# Mutational analysis of a nanobody designed against a Gloeocapsopsis zinc/iron-chelating domain-containing protein

Target sequence: MATWHCVKQCGACCNLDPADRPDIEDYLSPAELELYFSMVGENGWCINYDRVTRECRIYPDRPRFCRVEPAIFQEMYSIFPEELNDFAIECCQQQISGVYGDRSLEMLRFEQATKD

Starting nanobody (VHH) sequence: QVQLVESGGGPVEAGGSLRLSCAASGRTFLTMTMAWFRQAPGKEREFLSVLSRKGRILSIADSVKGRFTMSRDPAKITVYLQMNGLKPEDTAVYYCAAAPPFTRRNVYGSDGYSDWGQGTQVTVSS

In silico complex, binder last:
Amino acid sequence: MATWHCVKQCGACCNLDPADRPDIEDYLSPAELELYFSMVGENGWCINYDRVTRECRIYPDRPRFCRVEPAIFQEMYSIFPEELNDFAIECCQQQISGVYGDRSLEMLRFEQATKD
Amino acid sequence: QVQLVESGGGPVEAGGSLRLSCAASGRTFLTMTMAWFRQAPGKEREFLSVLSRKGRILSIADSVKGRFTMSRDPAKITVYLQMNGLKPEDTAVYYCAAAPPFTRRNVYGSDGYSDWGQGTQVTVSS
Repeated sequence: MATWHCVKQCGACCNLDPADRPDIEDYLSPAELELYFSMVGENGWCINYDRVTRECRIYPDRPRFCRVEPAIFQEMYSIFPEELNDFAIECCQQQISGVYGDRSLEMLRFEQATKD
Repeated sequence: QVQLVESGGGPVEAGGSLRLSCAASGRTFLTMTMAWFRQAPGKEREFLSVLSRKGRILSIADSVKGRFTMSRDPAKITVYLQMNGLKPEDTAVYYCAAAPPFTRRNVYGSDGYSDWGQGTQVTVSS
């Protein structure tokens, strides 16, 4: 049984490379798209991502599309609250695999953190 | 996670047409990005096309451009690959694949997709 948790100092979700997300226009309003692209920095990393601390500098004030919350996932992705846990784990695993690799320390830490 | 089942493959003569179907189970289909791949004997899986949840074709491989068209029907929870002008080189097992939206890194590689069907054989004779 796995329970989703945001792993501190992971950073995978802060890689915003638009090339990895060609379907982004299906999920964000025009205003949110403008915000998203304004956040894309060097090599796709969010301008608010601190590479030394490996944390988001604006974590309490993150935009909607950076949050794992039941109402947000239902609105953005048509995911019922009872589906959120497994869906969020899958999203994070896909993102970590893409950024760091399947055998990365980041993947190991995520999988250990989500174990019952 | 989405269960995917391909159908519609079979023998066809060169120049012919086939329509492949990929039936999805589970309601998360409505949010998934969907792709078609194929694999000929002894070769790696080849990317063919990727479609957004809203039915917009995000990319299509040059090798099939103008001949293959991808679409989806949300009401039937199904994705299609219309294949026209088939050539013997199109002989392969055809796979549909799905990935969570907004988080994929490699749209064009098999490692960018988390859910796969079992595949359907297409055999094009001369």

The target is a zinc/iron-chelating domain-containing protein from Gloeocapsopsis, or possibly one domain of it. The site is largely helical. It includes an acidic stretch around target D23 and D26, a hydrophobic region lined by I24, Y27, L28, Y77 and F87, and a helical face bearing E83, E90, C91 and Q94. In the starting design, CDR2 faces the acidic stretch, CDR1 lies mainly against target residues 77 to 87, and CDR3 reaches into the hydrophobic region.

All structures and outcomes described here are computed, and none rests on a binding measurement. Residues are numbered sequentially along each chain, without an antibody numbering scheme. Every mutation is in the nanobody, and each mutant is built on and compared with the working design, the best sequence up to that point.

## 1. T103R

T103R, in CDR3, is predicted to weaken binding greatly. The threonine rests against target C91, whereas the arginine mutant cannot be placed reliably on the target. A long, charged side chain plausibly does not fit where a compact one meets the helix. The starting sequence remains the working design.

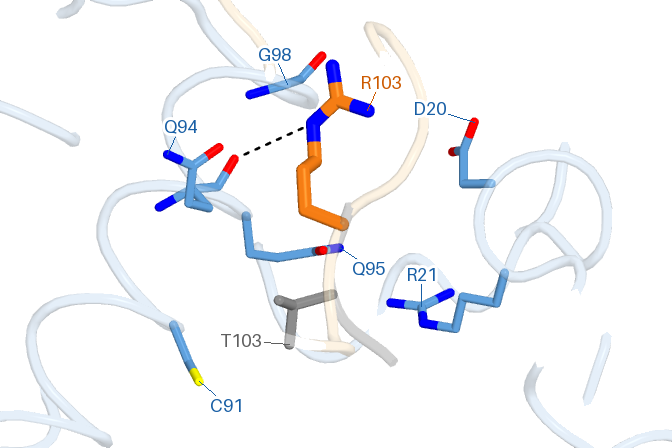
T103R near target C91, Q94 and Q95, with the old side chain in gray, the new one in orange and target residues in blue. The close-ups each come from a single predicted structure, whose polar contacts are dashed; the text follows the consensus of the predictions, so the two can differ.

## 2. R53L, K54Y, R56M and R105L

Combining R53L, K54Y and R56M in CDR2 with R105L in CDR3 gives a large predicted loss. Nanobody R53 originally hydrogen-bonds to the backbone of target D26 and M76, K54 lies against D26, and R56 forms salt bridges with E25 and D26. R105 only grazes the target.

The mutant has no dependable binding geometry. Stripping positive charge from a loop that faces acidic residues is a likely cause, although no single mutation is isolated. None is kept.

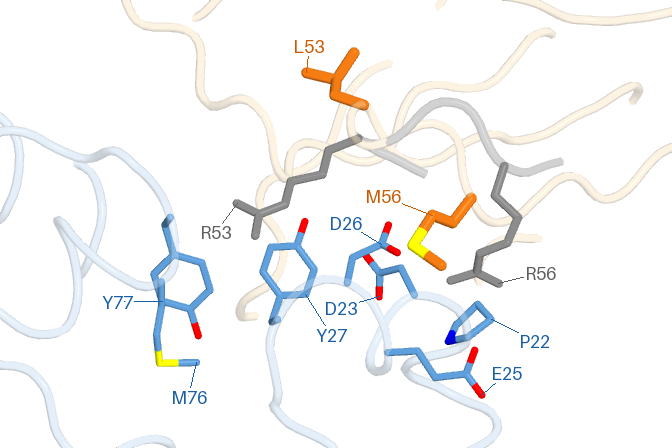
R56M and R53L, with the mutant laid onto the earlier design's pose, near target E25, D26, Y27 and M76.

## 3. F102M

The CDR3 mutant F102M is predicted to bind better. Phenylalanine contacts target R21, I24, L28, Y36, F65, M76 and Y77. Methionine packs against a narrower set, including I24, Y27 and L28, while its backbone gains hydrogen bonds to R21 and D23. Elsewhere, nanobody R105 forms a main-chain hydrogen bond with target D20, and nanobody T28 and M32 reach target E83 and F87, respectively.

A flexible hydrophobic side chain may let the loop settle where its backbone can bond, which a rigid ring could hinder. F102M enters the working design.

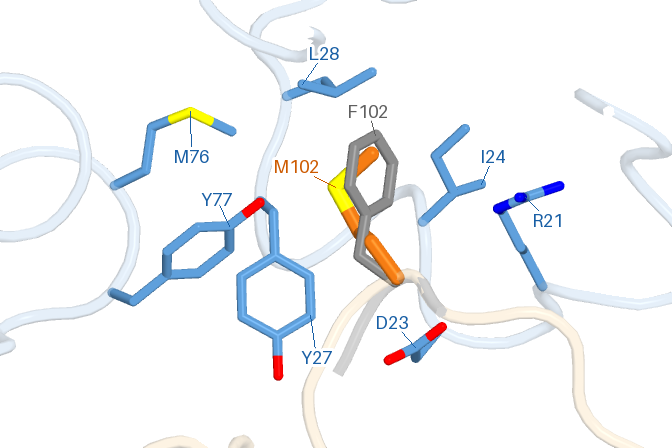
F102M among target R21, D23, I24, Y27 and L28.

## 4. T31A and R105I

T31A in CDR1 and R105I in CDR3 together yield a predicted gain. Alanine gives up the threonine's hydrogen bond to the backbone of target Y77, but keeps the packing against Y77 and F87 and its own backbone bond to Y27. Isoleucine trades a salt bridge with target D23 for contact with P22, preserving the main-chain bond to D20.

Nonpolar contact with the proline ring may be worth more than the ion pair, but the two contributions cannot be separated. Both mutations are carried forward.

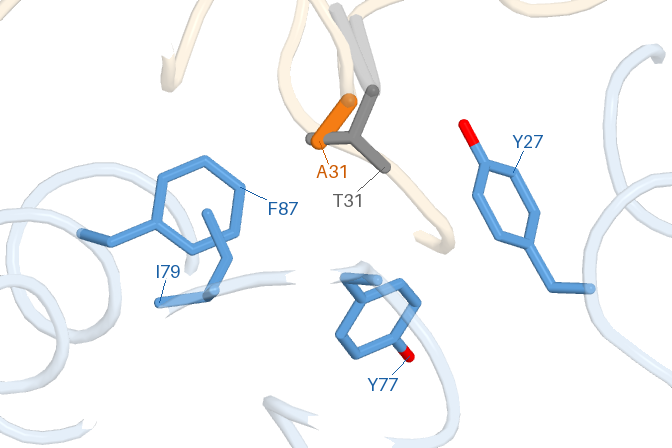
T31A beside target Y27, Y77, I79 and F87.

## 5. R27Q and P101Y

With R27Q in CDR1 and P101Y in CDR3, the nanobody is predicted to bind far worse. R27 normally pairs with target E83, leans on F80 and hydrogen-bonds to the backbone of S78, while P101 nestles among target Y27, Y77 and F87. No trustworthy complex emerges for the mutant. Glutamine cannot supply the salt bridge, and tyrosine may be too large for the proline's space, so either could be responsible. Both are discarded.

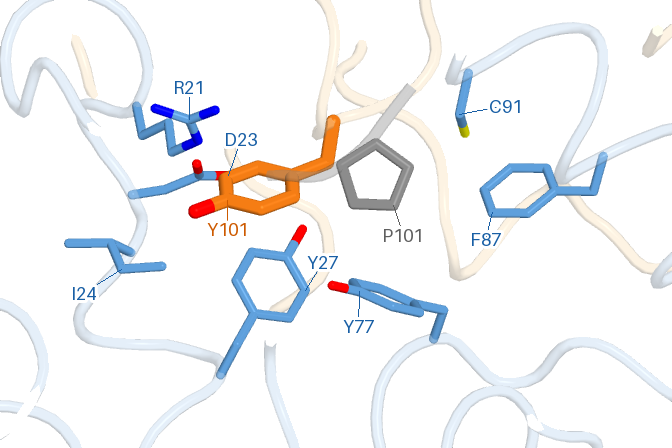
P101Y with target Y27, Y77, F87 and C91.

## 6. G112R

G112R, in CDR3, underperforms severely in silico. The glycine backbone hydrogen-bonds to target Q94, and arginine replaces that bond with packing against G98. Nanobody R104 also loses its backbone bond to Q94, and M32 leaves target F87. New packing by nanobody A31 and S114 does not compensate. The added bulk probably disturbs the way CDR3 presents its backbone to the helix, and glycine stays.

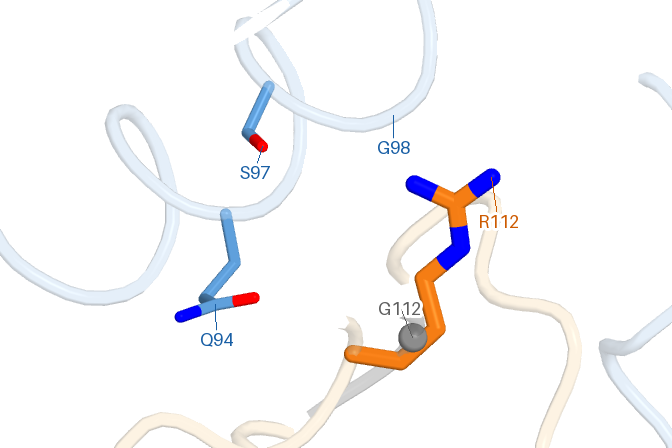
G112R next to target Q94, S97 and G98.

## 7. R27L, T33K, R53H and I105P

A large predicted loss follows from R27L and T33K in CDR1, R53H in CDR2 and I105P in CDR3. L27 still touches target F80 and E83 but lacks the arginine's polar bonds. K33 gains a salt bridge with target D23, and H53 hydrogen-bonds to Y27 instead of the target backbone. P105, which has no amide hydrogen, loses the main-chain bond to target D20.

The new ion pair appears insufficient to offset these lost backbone bonds. The working design is unchanged.

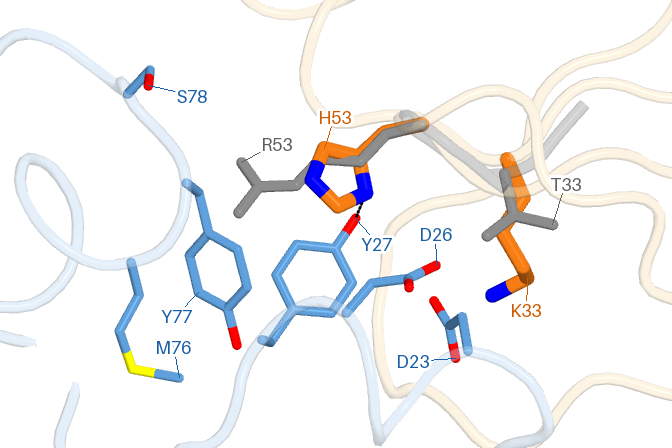
R53H and T33K near target D23, D26, Y27 and M76.

## 8. R104L

R104L, in CDR3, is predicted to weaken binding. The arginine forms a salt bridge with target D20 and a hydrogen bond to the backbone of G98, while its own backbone bonds to Q94 and Q95. Leucine merely brushes D20 and R21, and nanobody M102 and T103 lose contact with target I24 and Q95, respectively. A hydrophobic residue in these polar surroundings seems to loosen the loop's hold on the helix. The mutation is not retained.

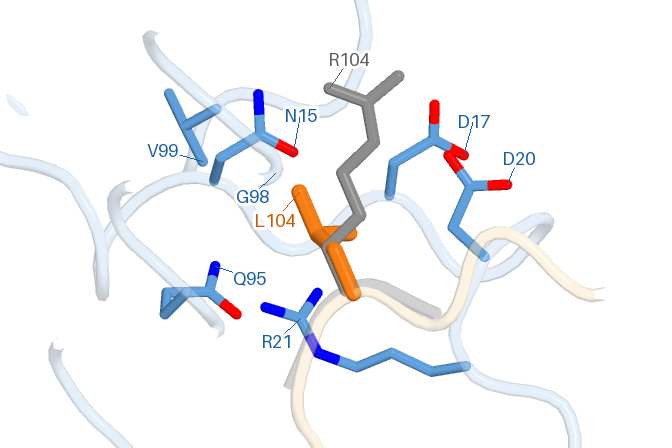
R104L with target D20, R21, Q95 and G98.

## 9. R56L, P101K, Y113Q and D115Q

The mutant carrying R56L in CDR2 and P101K, Y113Q and D115Q in CDR3 is predicted to bind much worse. Its position on the target is uncertain, so only the former contacts offer guidance. R56L removes a salt bridge with target D26, and P101K introduces a charge where proline met aromatic rings. Y113 was marginal to the interface. D115Q should relieve repulsion from target E90, but any such benefit is masked, and the set is dropped.

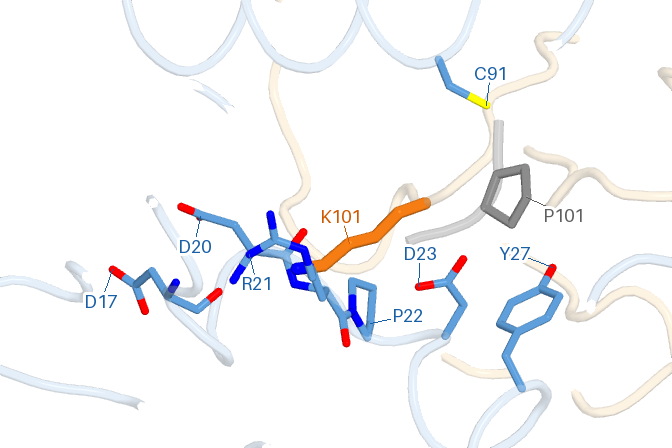
P101K, with the mutant laid onto the earlier design's pose, near target D20, D23, Y27 and C91.

## 10. I105K and Y113L

Pairing I105K with Y113L in CDR3 is predicted to weaken binding sharply. Lysine keeps the main-chain bond to target D20 and exchanges packing against P22 for a salt bridge with D23, much like the original arginine. Position 113 has only a glancing contact with target Q94 before and after. These modest changes do not explain the size of the loss, although the tyrosine might help shape the loop. Neither mutation is adopted.

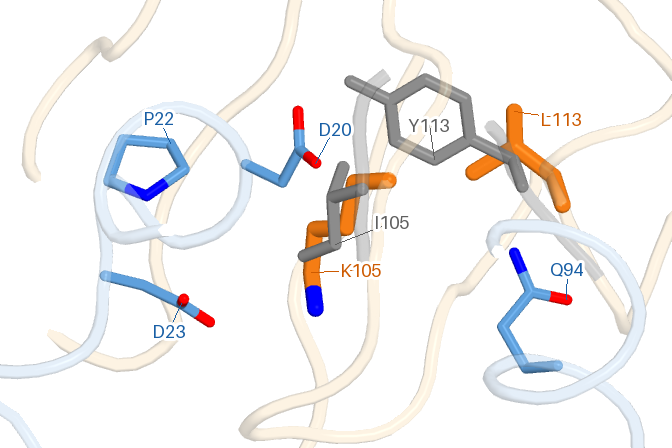
I105K and Y113L with target D20, P22, D23 and Q94.

## 11. T33I, T103V, R104S and S110L

T33I in CDR1, with T103V, R104S and S110L in CDR3, leaves predicted binding about the same. I33 packs against target D23 instead of hydrogen-bonding to it, V103 preserves the contacts with C91, Q94 and Q95, and position 110 makes no lasting contact. S104 loses the salt bridge with target D20 but bonds to Q95 through both backbone and side chain.

Serine thus stays attached to the helix where leucine did not, suggesting that position 104 can do without a charge. Gains and losses may also cancel here. The working design stands.

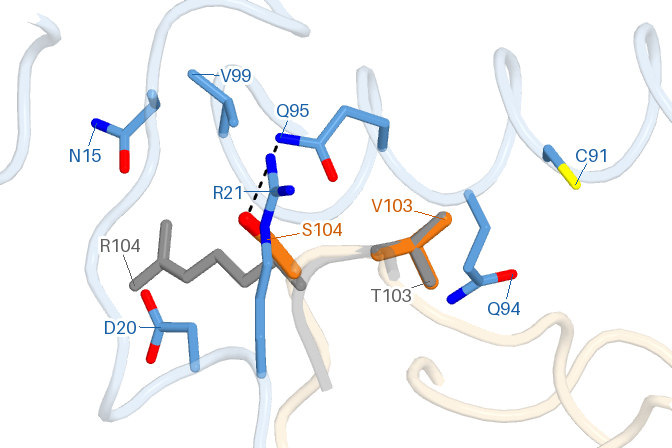
R104S and T103V beside target D20, C91, Q94 and Q95.

## 12. R27I, T28R, R56L and V107I

Together, R27I and T28R in CDR1, R56L in CDR2 and V107I in CDR3 underperform by a wide margin in silico. I27 loses the polar bonds to target S78 and E83, and L56 no longer engages D26. R28 gains a salt bridge with target E90 but leaves I79 and E83, while I107 touches P22 as valine did. One reading is that a new charge pair cannot replace those lost at both CDR1 and CDR2. All four mutations are set aside.

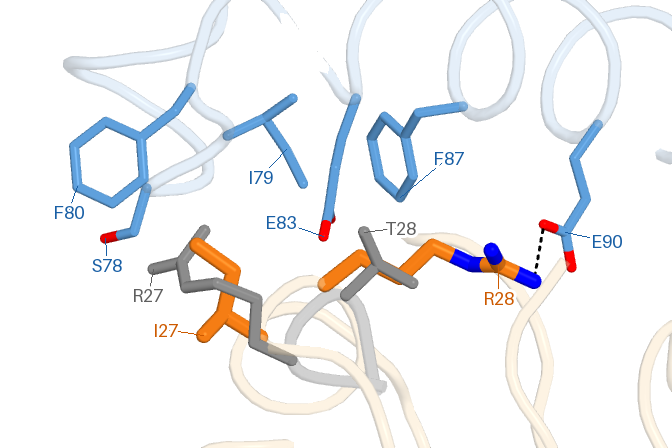
R27I and T28R near target S78, I79, F80, E83 and E90.

## 13. I105A and D115G

The CDR3 mutations I105A and D115G produce a predicted loss. Alanine loses both the packing against target P22 and the main-chain bond to D20, so a larger side chain may help position this backbone. G115 removes the like charge near target E90, but could also make the loop more flexible. The two effects are unresolved, and neither mutation is kept.

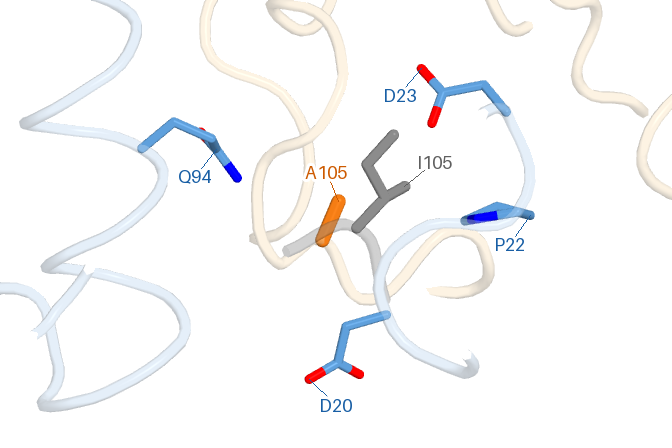
I105A with target D20, P22, D23 and Q94.

## 14. R27Y

The CDR1 mutant R27Y is predicted to bind worse. Tyrosine lies against target F87, abandoning the salt bridge with E83, the packing against F80 and the bond to the S78 backbone. Nanobody M32 also loses its contact with F87. This single mutation suggests that an aromatic ring cannot replace the arginine's combination of reach, charge and hydrogen bonding. R27 remains.

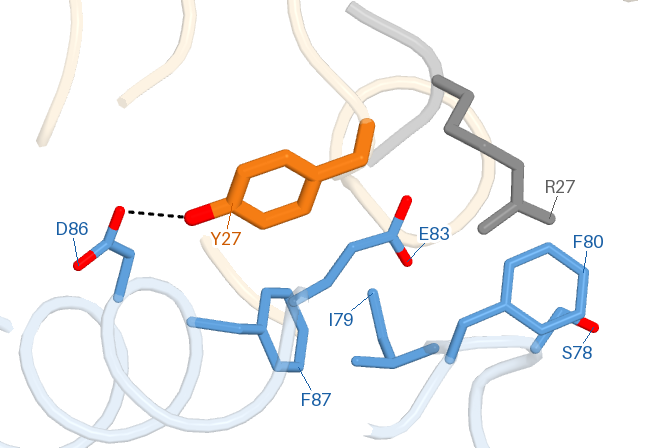
R27Y among target S78, F80, E83 and F87.

## 15. T33I, M34A, L58I and R104S

T33I and M34A in CDR1, L58I in CDR2 and R104S in CDR3 are jointly predicted to strengthen binding. I33 again rests on target D23, I58 keeps P22 but releases D23, and position 34 has no stable target contact. S104 retains the backbone bonds to target Q94 and Q95 and adds a side-chain bond to Q95, at the cost of the D20 salt bridge. Nanobody M32 and I105 lose their packing against target F87 and P22, respectively.

The contacts do not clearly explain the gain. Mutant 11 shared T33I and R104S without improving, so the accompanying mutations in one set or the other appear to matter. All four join the working design.

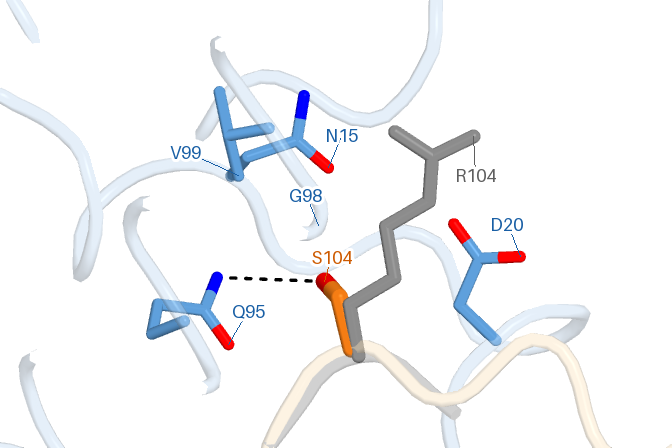
R104S beside target N15, D20, Q95, G98 and V99.

## 16. P101R

P101R, in CDR3, brings a large predicted loss. Arginine forfeits the proline's packing against target Y27, Y77 and F87 and only skims D23 and Y27. CDR1 is also affected, with nanobody A31 losing its backbone bond to target Y27 and I33 its contact with D23. In keeping with the mutants containing tyrosine or lysine here, the aromatic cluster appears to suit a compact, rigid, nonpolar residue. Proline is retained.

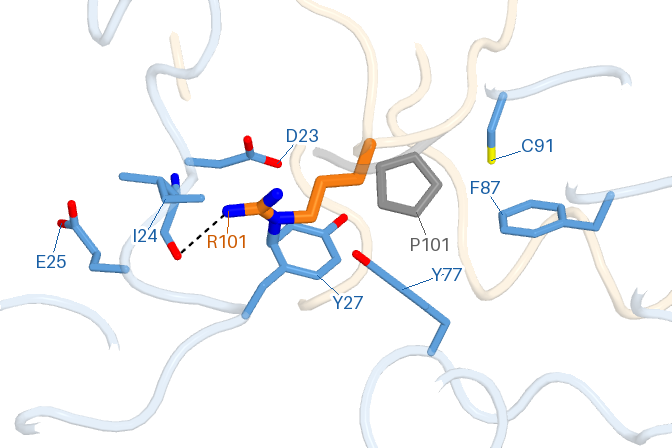
P101R with target D23, Y27, Y77 and F87.

## The final design and the preferences of the site

The best design is mutant 15, which carries T31A, T33I, M34A, L58I, F102M, R104S and R105I. It is predicted to bind far better than the starting nanobody, and its interface is modelled with confidence.

Final sequence: QVQLVESGGGPVEAGGSLRLSCAASGRTFLAMIAAWFRQAPGKEREFLSVLSRKGRIISIADSVKGRFTMSRDPAKITVYLQMNGLKPEDTAVYYCAAAPPMTSINVYGSDGYSDWGQGTQVTVSS

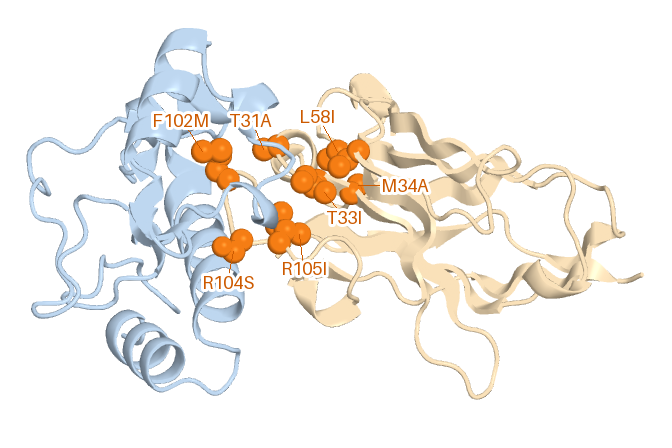
The whole final complex, with the target in pale blue, the nanobody in pale orange and side chains that differ from the start as orange spheres.

The predictions favor a CDR3 that fits the hydrophobic region while keeping its backbone bonded to the target. This means proline at 101, flexible methionine at 102, a compact residue such as threonine at 103, and glycine at 112. Position 104 suits serine or arginine, both of which maintain backbone bonding to target Q95. Isoleucine is the favored residue at 105, where the main chain bonds to target D20, although that position was only varied in combinations.

Around this core, the predictions favor arginine at 27 against target S78 and E83 and, on the evidence of combined mutations, a basic CDR2 (R53, K54 and R56) facing target D26. Nonpolar residues are accommodated at nanobody positions 31 and 33. The changes to avoid are bulky or charged residues at 101, 103 and 112, leucine at 104, removal of the positive charges facing target D26 and E83, and new salt bridges that come at the expense of existing packing or backbone hydrogen bonds.